# Side chains at the interface of a NusB minibinder

The starting design was a 70-residue minibinder that sat with three helices against its target, the transcription antitermination protein NusB from Sulfurihydrogenibium.

Target sequence: MKKKKNKSLKFLRKRLLKAARDLSMRVLFAYDFRKEDLFNVLEEFLNTKKFPSEIKEYVLKVINFYNENSQEVDDIIKSHLKNWRFERIGYIERAVLRLGVSELLIIHSKEESKELKDKEIRILFLDLLDLVECYTNSKLSVKFVNGILGKINKELEQNENSIHIGLTQ

Starting design: MSFKEKLEKRPNKMFYEKIIEISEKSTGIKVPNKPDISGLFLSFNASDWEEVFKFSEELEKIYDEEMAKQ

Structure prediction before any mutation:
């Protein structure tokens, strides 16, 4: 009897996605403390245990996206801070914001229906806010991250709509 | 709650409880109430993952059988 692959196991797959988000957050969190290249930090985390390929592939995707787009991601976060300096955000909150903006940019770039994108974004927010609550035990931190990611997502939706409306081919 | 969401409630609970069981068997440490199971996954070894995949296949079968009754 053949073993089924993870992508056919619906109850496992959604839990793998959240675990991949958790691991990605840990990599970005550790990155703030280390004076190392981001991929060196990532390789250390991926080599500590034998993770299922679905987790590793997702983490590689989102961390590579952040590494290639770190200036844009950080600038988006900075532009949505009112009275806070980027360098003074809590380390968990900053890691989750970097992950969240990276995933939002990926989702909004896809050739998918708005309904599919909205579903993906809803799951993303649930996973990230649960991670913030879990690691900080702070409702203020959850509210902070939710407010910033929510505003960023709304702005990205508006920009996407404007581009589609303005493009004629 | 949608019909599909109602059908998924029991398998989701069974999966949650099985992950806790695998963790406690593997570590000998009791998992506290309301654990973050994503953190448990990140601690699993190869044997733990083998149990997770085996149970996930069984759980999918249970879900498919319930969907077929509809």
């Amino acid at each position: 009897m053949k073993k089924k692959k993870n992508k056919s196991l619906k109850f496992l797959r959604k839990r793998l996605l959240k675990a991949a988000r958790d691991l990605s957050m840990r990599v970005l969190f550790a990155y703030d403390f280390r004076k190392e290249d981001l991929f060196n930090v990532l390789e250390e985390f991926l080599n500590t245990k034998k993770f299922p390929s679905e987790i590793k592939e997702y983490v590689l995707k989102v961390i590579n996206f952040y590494n290639e787009n770190s200036q844009e991601v950080d600038d988006i976060i900075k532009s949505h801070l009112k009275n806070w300096r980027f360098e003074r955000i809590g380390y968990i909150e900053r890691a989750v914001l970097r992950l969240g903006v990276s995933e939002l940019l990926i989702i909004h770039s896809k050739e998918e229906s708005k309904e599919l994108k909205d579903k993906e974004i809803r799951i993303l927010f649930l996973d990230l806010l649960d991670l913030v609550e879990c690691y900080t035990n702070s409702k203020l931190s959850v509210k902070f991250v939710n407010g910033i990611l929510g505003k960023i997502n709304k702005e990205l939706e508006q920009n996407e709509n404007s581009i589609h409306i303005g493009l004629t081919q | 709650m949608s019909f599909k969401e109602k059908l998924e409630k029991r398998p989701n609970k069974m999966f949650y409880e099985k992950i806790i069981e695998i963790s406690e068997k593997s570590t000998g440490i009791k998992v506290p109430n309301k654990p973050d199971i994503s953190g448990l996954f990140l601690s699993f070894n190869a044997s733990d993952w083998e149990e997770v995949f085996k149970f996930s296949e069984e759980l999918e079968k249970i879900y498919d059988e319930e969907m077929a009754k509809q």

The binder's first and third helices gathered around the target's Phe11 and Leu12, while its second lay along the target helix bearing Arg15, Ala19 and Asp22. All structures here were predicted, and all outcomes were computed at the interface rather than measured.

## Phe53→Leu

The first variant put leucine in place of the third helix's Phe53, which rested against the target's Leu9, Leu12 and Pro52. It scored far below the starting design, and no reliable pose emerged. Leucine is hydrophobic too, but probably could not cover this patch as the broad ring had.

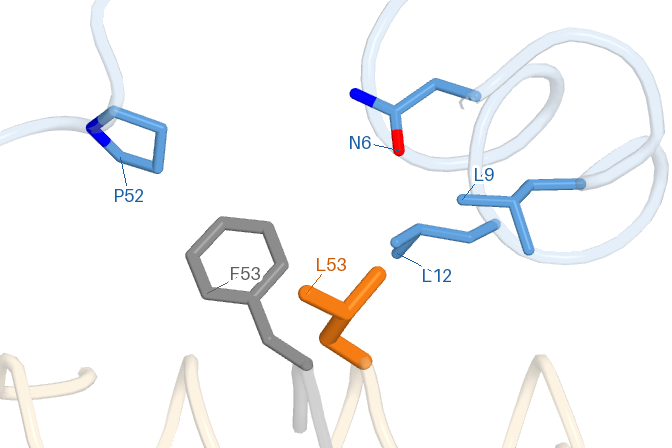
Phe53→Leu near the target's Leu9, Leu12 and Pro52, with the old side chain gray, the new one orange and target residues blue. Here and below, any dashes link polar atoms that lie close in one sampled model; the text follows the consensus of the predictions, so the two can differ.

## Leu42→Tyr

In the second helix, Leu42 touched the target's Ala19, Asp22, Leu23, Arg26 and Phe51. With tyrosine there, the design scored far below the running best, still the start, and could not be placed with confidence. A long, rigid ring may have been too much for so enclosed a site.

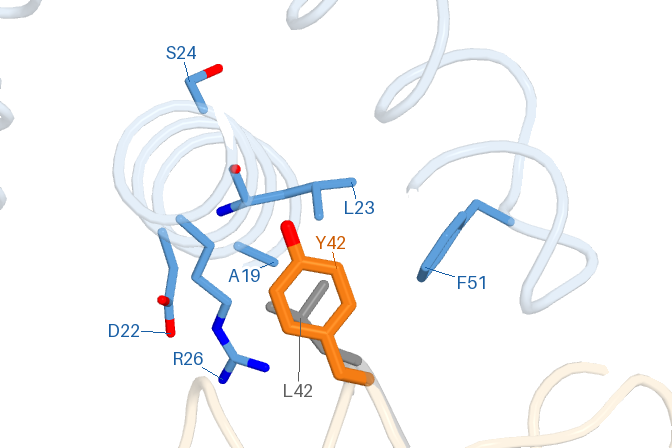
Leu42→Tyr, overlaid on the earlier pose, with the target's Ala19, Asp22, Leu23 and Phe51.

## Ile37→Phe/Phe53→Gln

This variant changed both Ile37, which leaned on the target's Arg15, and Phe53, over the target's Leu9, Leu12 and Pro52. The pair scored far below the running best, leaving the pose uncertain. A polar amide seems a poor match for that hydrophobic patch, though the new ring at position 37 could also have contributed.

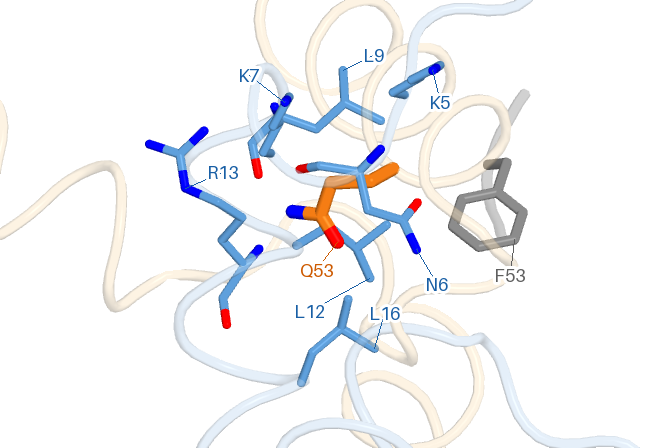
Phe53→Gln on the earlier pose, near the target's Leu9, Leu12 and Leu16.

## Ser43→Asp/Ser56→Met

Two binder serines came next: Ser43 grazed the target's Lys49, and Ser56 sat against its Leu12. Replacing them with aspartate and methionine gave a variant that scored below the running best. Aspartate can pair with lysine and methionine can pack against leucine, but without a dependable pose, the cause of the decline stayed open.

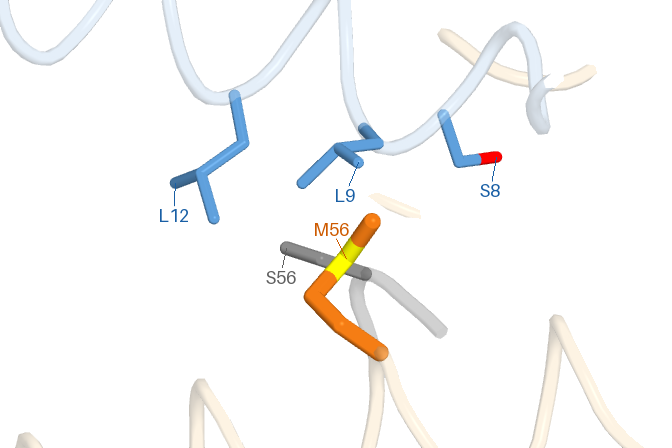
Ser56→Met beside the target's Ser8, Leu9 and Leu12.

## Phe15→Leu/Ser56→Asn

The first helix's Phe15, lying against the target's Leu12 and Arg15, became leucine, while Ser56, also on Leu12, became asparagine. This scored far below the running best and yielded no trustworthy pose. Both substitutions bordered the same target leucine and may have disturbed the fit around it, but their effects could not be separated.

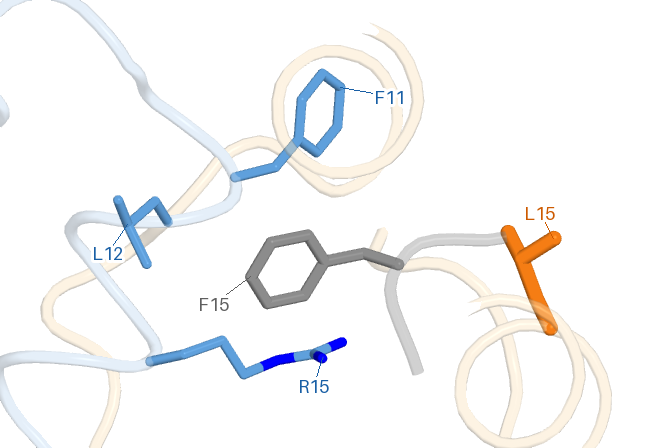
Phe15→Leu, overlaid on the earlier pose, with the target's Phe11, Leu12 and Arg15.

## Tyr16→Asp

Tyr16, in the first helix, only brushed the target's Arg15. With aspartate in its place, the variant scored above the starting design and became the running best.

Asp16 formed a salt bridge with Arg15, and elsewhere the binder's Ser43 gained a backbone hydrogen bond to the target's Lys49. The likely benefit was that a ring with little to do at the interface gave way to a negative charge beside a positive one.

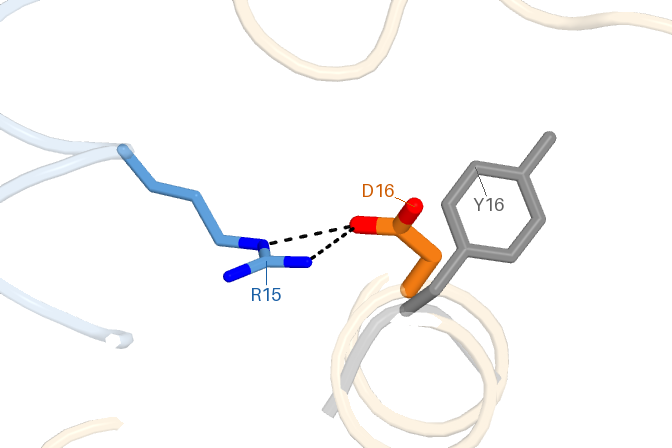
Tyr16→Asp next to the target's Arg15.

## Phe15→Leu/Phe41→Leu

With Asp16 in place, two binder phenylalanines became leucines. Phe15 had been touching the target's Phe11, Leu12 and Arg15, and Phe41, from the second helix, its Leu12, Arg15 and Ala19. The variant scored far above the running best, and both substitutions were carried forward.

Leu15 kept all three partners, while Leu41 kept Arg15 and Ala19 and let go of Leu12. The binder's Lys4 also no longer sat near the like-charged Lys119 of the target. Two rings may have crowded this stretch, where leucines could settle more easily. Phe15→Leu had now appeared in pairs with opposite outcomes, a reason not to judge one substitution from a pair.

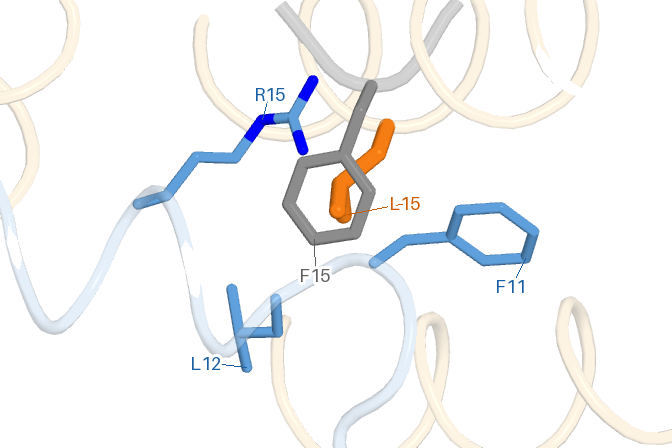
Phe15→Leu among the target's Phe11, Leu12 and Arg15.

## Asn12→Asp/Leu42→Phe

In the new running best, the binder's Asn12 made hydrogen bonds to the target's Arg15, one involving backbone, and Leu42 nestled among the target's Ala19, Asp22, Leu23 and Phe51. Aspartate and phenylalanine at these positions scored far below that design, with no convincing pose. As with tyrosine, a ring at position 42 may not have fitted, although altered hydrogen bonding could also have mattered.

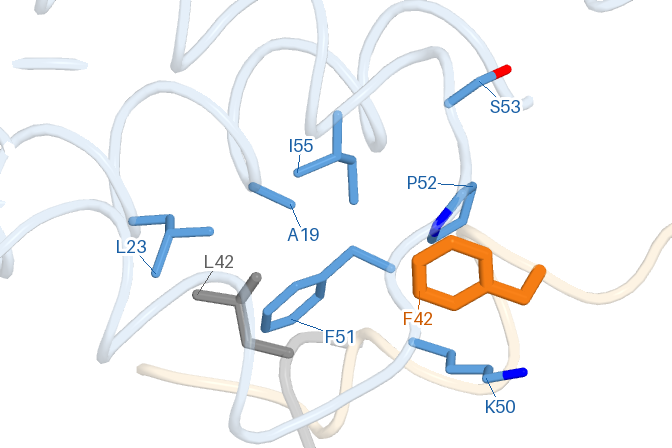
Leu42→Phe on the earlier pose, near the target's Ala19, Leu23 and Phe51.

## Leu15→Gln/Glu57→Asp

Glutamine replaced Leu15, which contacted the target's Phe11, Leu12 and Arg15, and aspartate replaced Glu57, which scarcely reached the target's Lys7. The result scored far below the running best, and its placement was unresolved. Since Glu57 had so little contact, polarity at position 15 was the likelier cause.

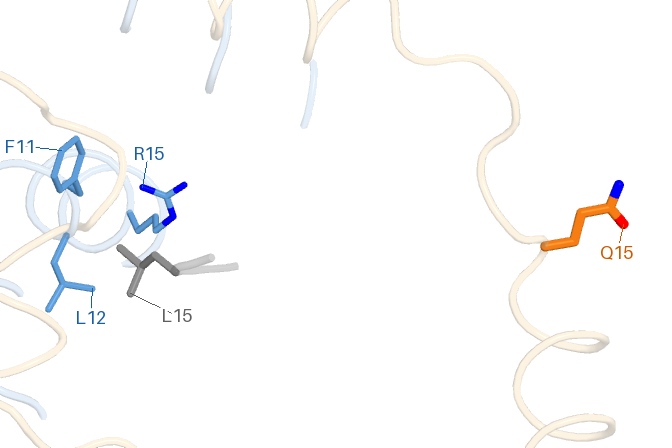
Leu15→Gln, superimposed on the earlier pose, with the target's Phe11, Leu12 and Arg15.

## Leu41→Phe/Glu57→Arg

Here Leu41, on the target's Arg15 and Ala19, returned to phenylalanine, while Glu57, just touching the target's Lys7, reversed its charge. Together they scored far below the running best.

The binder shifted: Phe41 now met the target's Phe33, and Arg57 formed a salt bridge with its Glu93 and touched its Thr136. The binder's Glu8 left the target's Phe11, and Asn12 lost its hydrogen bonds to the target's Arg15. Added bulk, or a positive charge near the target's lysine-rich N-terminus, may have disfavored the original placement.

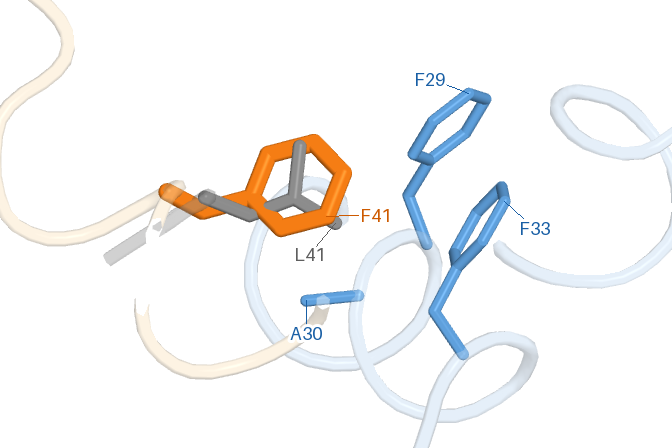
Leu41→Phe, with the old binder laid onto the new pose, near the target's Phe29, Ala30 and Phe33.

## Phe53→Glu/Tyr63→Phe

Phe53, by now covering the target's Leu9, Leu12, Leu16 and Pro52, became glutamate, and Tyr63, against the target's Lys10 and Phe11, lost its hydroxyl. This variant scored far below the running best and had no reliable pose. Burying a charge among leucines is costly, which made Glu53 the more plausible culprit.

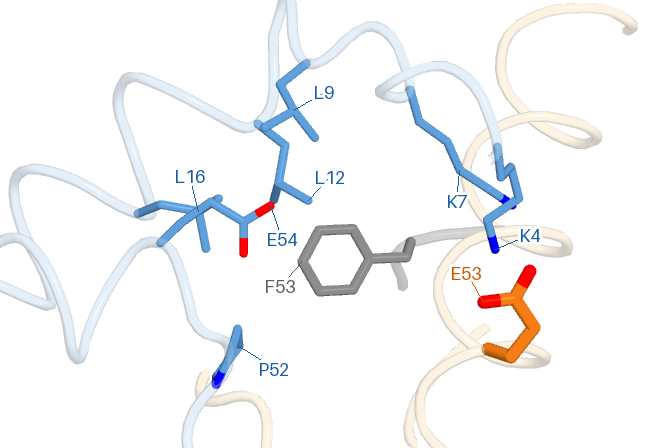
Phe53→Glu on the earlier pose, with the target's Leu9, Leu12, Leu16 and Pro52.

## Ser56→Phe

The binder's small Ser56, resting on the target's Leu12, was now changed alone. Phenylalanine there scored far below the running best.

The ring reached the target's Ser8 and Leu9 as well as Leu12. However, the binder's Glu8 lost contact with the target's Phe11, and the hydrogen bonds from Asn12 to the target's Arg15 disappeared. Making room for the ring apparently cost more elsewhere than it gained locally.

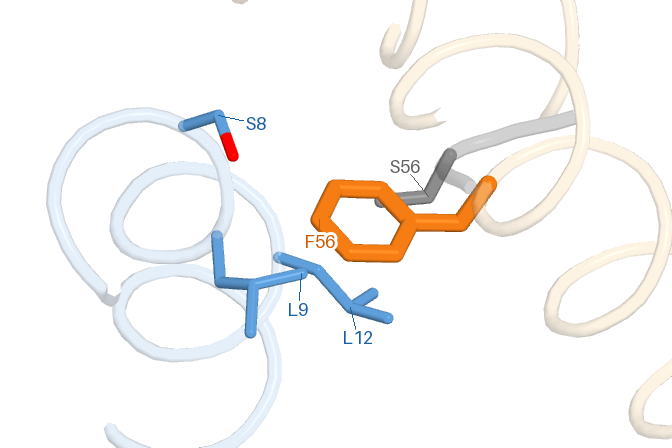
Ser56→Phe beside the target's Ser8, Leu9 and Leu12.

## Asn12→Asp/Trp49→Met

Asn12, hydrogen-bonded to the target's Arg15, again became aspartate, while methionine replaced Trp49, which spanned the target's Leu16, Pro52 and Ile55. The combination scored far below the running best, and the prediction settled on no clear pose. Methionine probably could not replace the broad indole surface, but Asp12, present in an earlier losing pair, remained a suspect too.

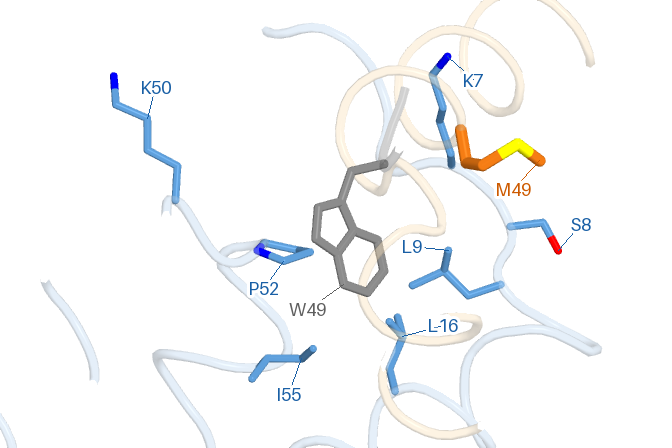
Trp49→Met, overlaid on the earlier pose, with the target's Leu16, Pro52 and Ile55.

## Val52→Tyr

Val52, in the third helix, made only glancing contact with the target's Leu12. Exchanging it for tyrosine produced a design that scored far below the running best.

Tyr52 did pack against Leu12, but the binder's Leu15 lost that same partner. Leu59 also came off the target's Phe11, and Glu60 lost a hydrogen bond to the target's Ser8. The larger side chain seems to have acted as a wedge.

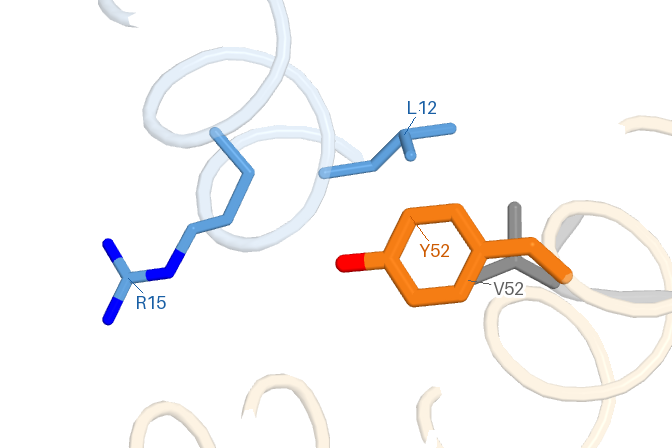
Val52→Tyr near the target's Leu12 and Arg15.

## Pro11→Leu

In the first helix, Pro11 lay against the target's Phe11. The leucine variant scored above the running best and took its place.

Leu11 still touched Phe11, now joined there by the binder's Asn12. The binder's Glu8 moved its packing from Phe11 to the target's Lys10, and Val52 closed onto the target's Leu12. Leucine offers a more adaptable hydrophobic surface than proline and restores a backbone NH, and either might have helped the helix seat itself.

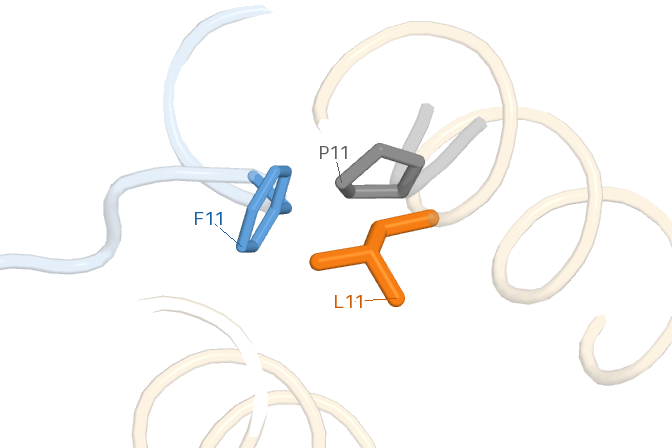
Pro11→Leu against the target's Phe11.

## Leu15→Thr/Ser56→Val

On the design carrying Leu11, threonine replaced Leu15, which touched the target's Phe11, Leu12 and Arg15, and valine replaced Ser56, also on Leu12. These substitutions scored far below the running best, with no dependable pose. Both new residues branch close to the backbone, which helices tend to disfavor, and threonine may also have lacked leucine's hydrophobic reach.

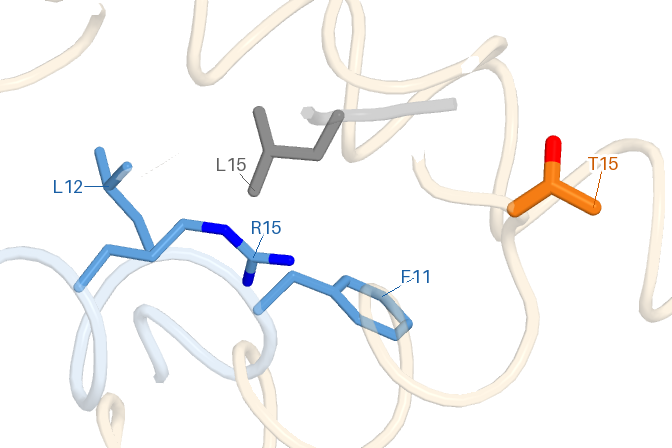
Leu15→Thr on the earlier pose, near the target's Phe11, Leu12 and Arg15.

## Leu15→Asp

Leu15 alone, with those same three target partners, was changed to aspartate. It scored far below the running best, and the binder could not be confidently positioned. Aspartate had helped one position along, but position 15 faced the target's Phe11 and Leu12 as well as Arg15. Any attraction to the arginine was probably outweighed by the loss of hydrophobic packing.

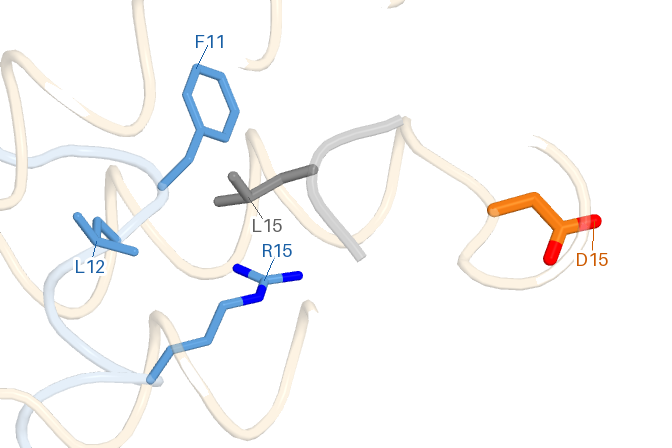
Leu15→Asp, superimposed on the earlier pose, with the target's Phe11, Leu12 and Arg15.

## Phe53→Tyr/Ser56→Ala

This pair added a hydroxyl to Phe53, over the target's Leu9, Leu12, Leu16 and Pro52, and removed one from Ser56, on Leu12. Modest as the changes were, the variant scored far below the running best and gave no reliable pose. The hydrophobic patch may have had no place for tyrosine's hydroxyl, though a role for the serine's could not be excluded.

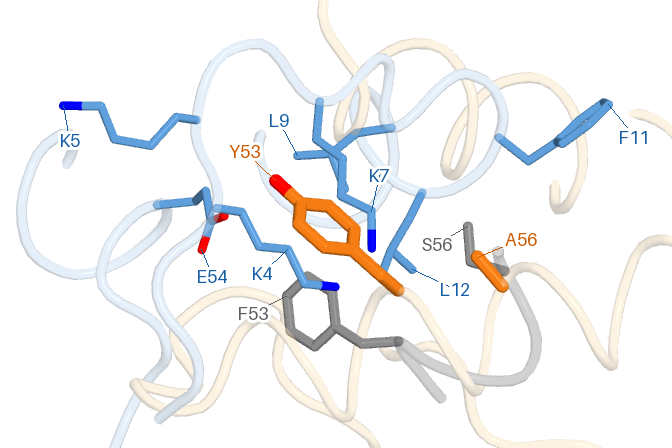
Phe53→Tyr/Ser56→Ala on the earlier pose, near the target's Leu9, Phe11 and Leu12.

## Pro11→Leu/Phe15→Leu/Tyr16→Asp/Phe41→Leu

The best design overall carried these four substitutions. It scored far above the start, and its interface was predicted with confidence.

Final design: MSFKEKLEKRLNKMLDEKIIEISEKSTGIKVPNKPDISGLLLSFNASDWEEVFKFSEELEKIYDEEMAKQ

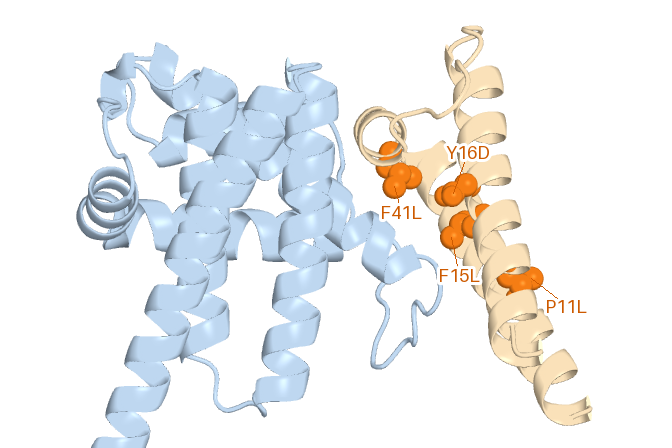
The whole final complex, with the target pale blue, the binder pale orange and the side chains that differ from the start as orange spheres.

## What NusB asked of a binder

The predictions favored a close hydrophobic fit around the target's Phe11 and Leu12, supplied by the binder's Leu11, Leu15, Val52, Phe53, Leu59 and Tyr63. Trp49 extended that surface to the target's Leu16, Pro52 and Ile55, and leucines at binder positions 41 and 42 suited the helix around the target's Ala19. Every variant that replaced Phe53 or Leu42 scored far below its running best.

Around this core, they favored complementary polar groups, most clearly an aspartate at binder position 16 facing the target's Arg15. In the final model, the binder's Asn12 and Ser38 also made hydrogen bonds to the target's Arg15 and Asp22, and its Glu8 and Glu57 paired with the target's Lys10 and Lys4.

They disfavored aromatic bulk at binder positions 42, 52 and 56, and polar or charged side chains at 15 and 53, although several of those substitutions were seen only in pairs. No variant that replaced Ser56 improved the design. Keeping the existing contacts seated, with charge placed beside the hydrophobic patch, fared better in the predictions than reaching for more surface with a large ring.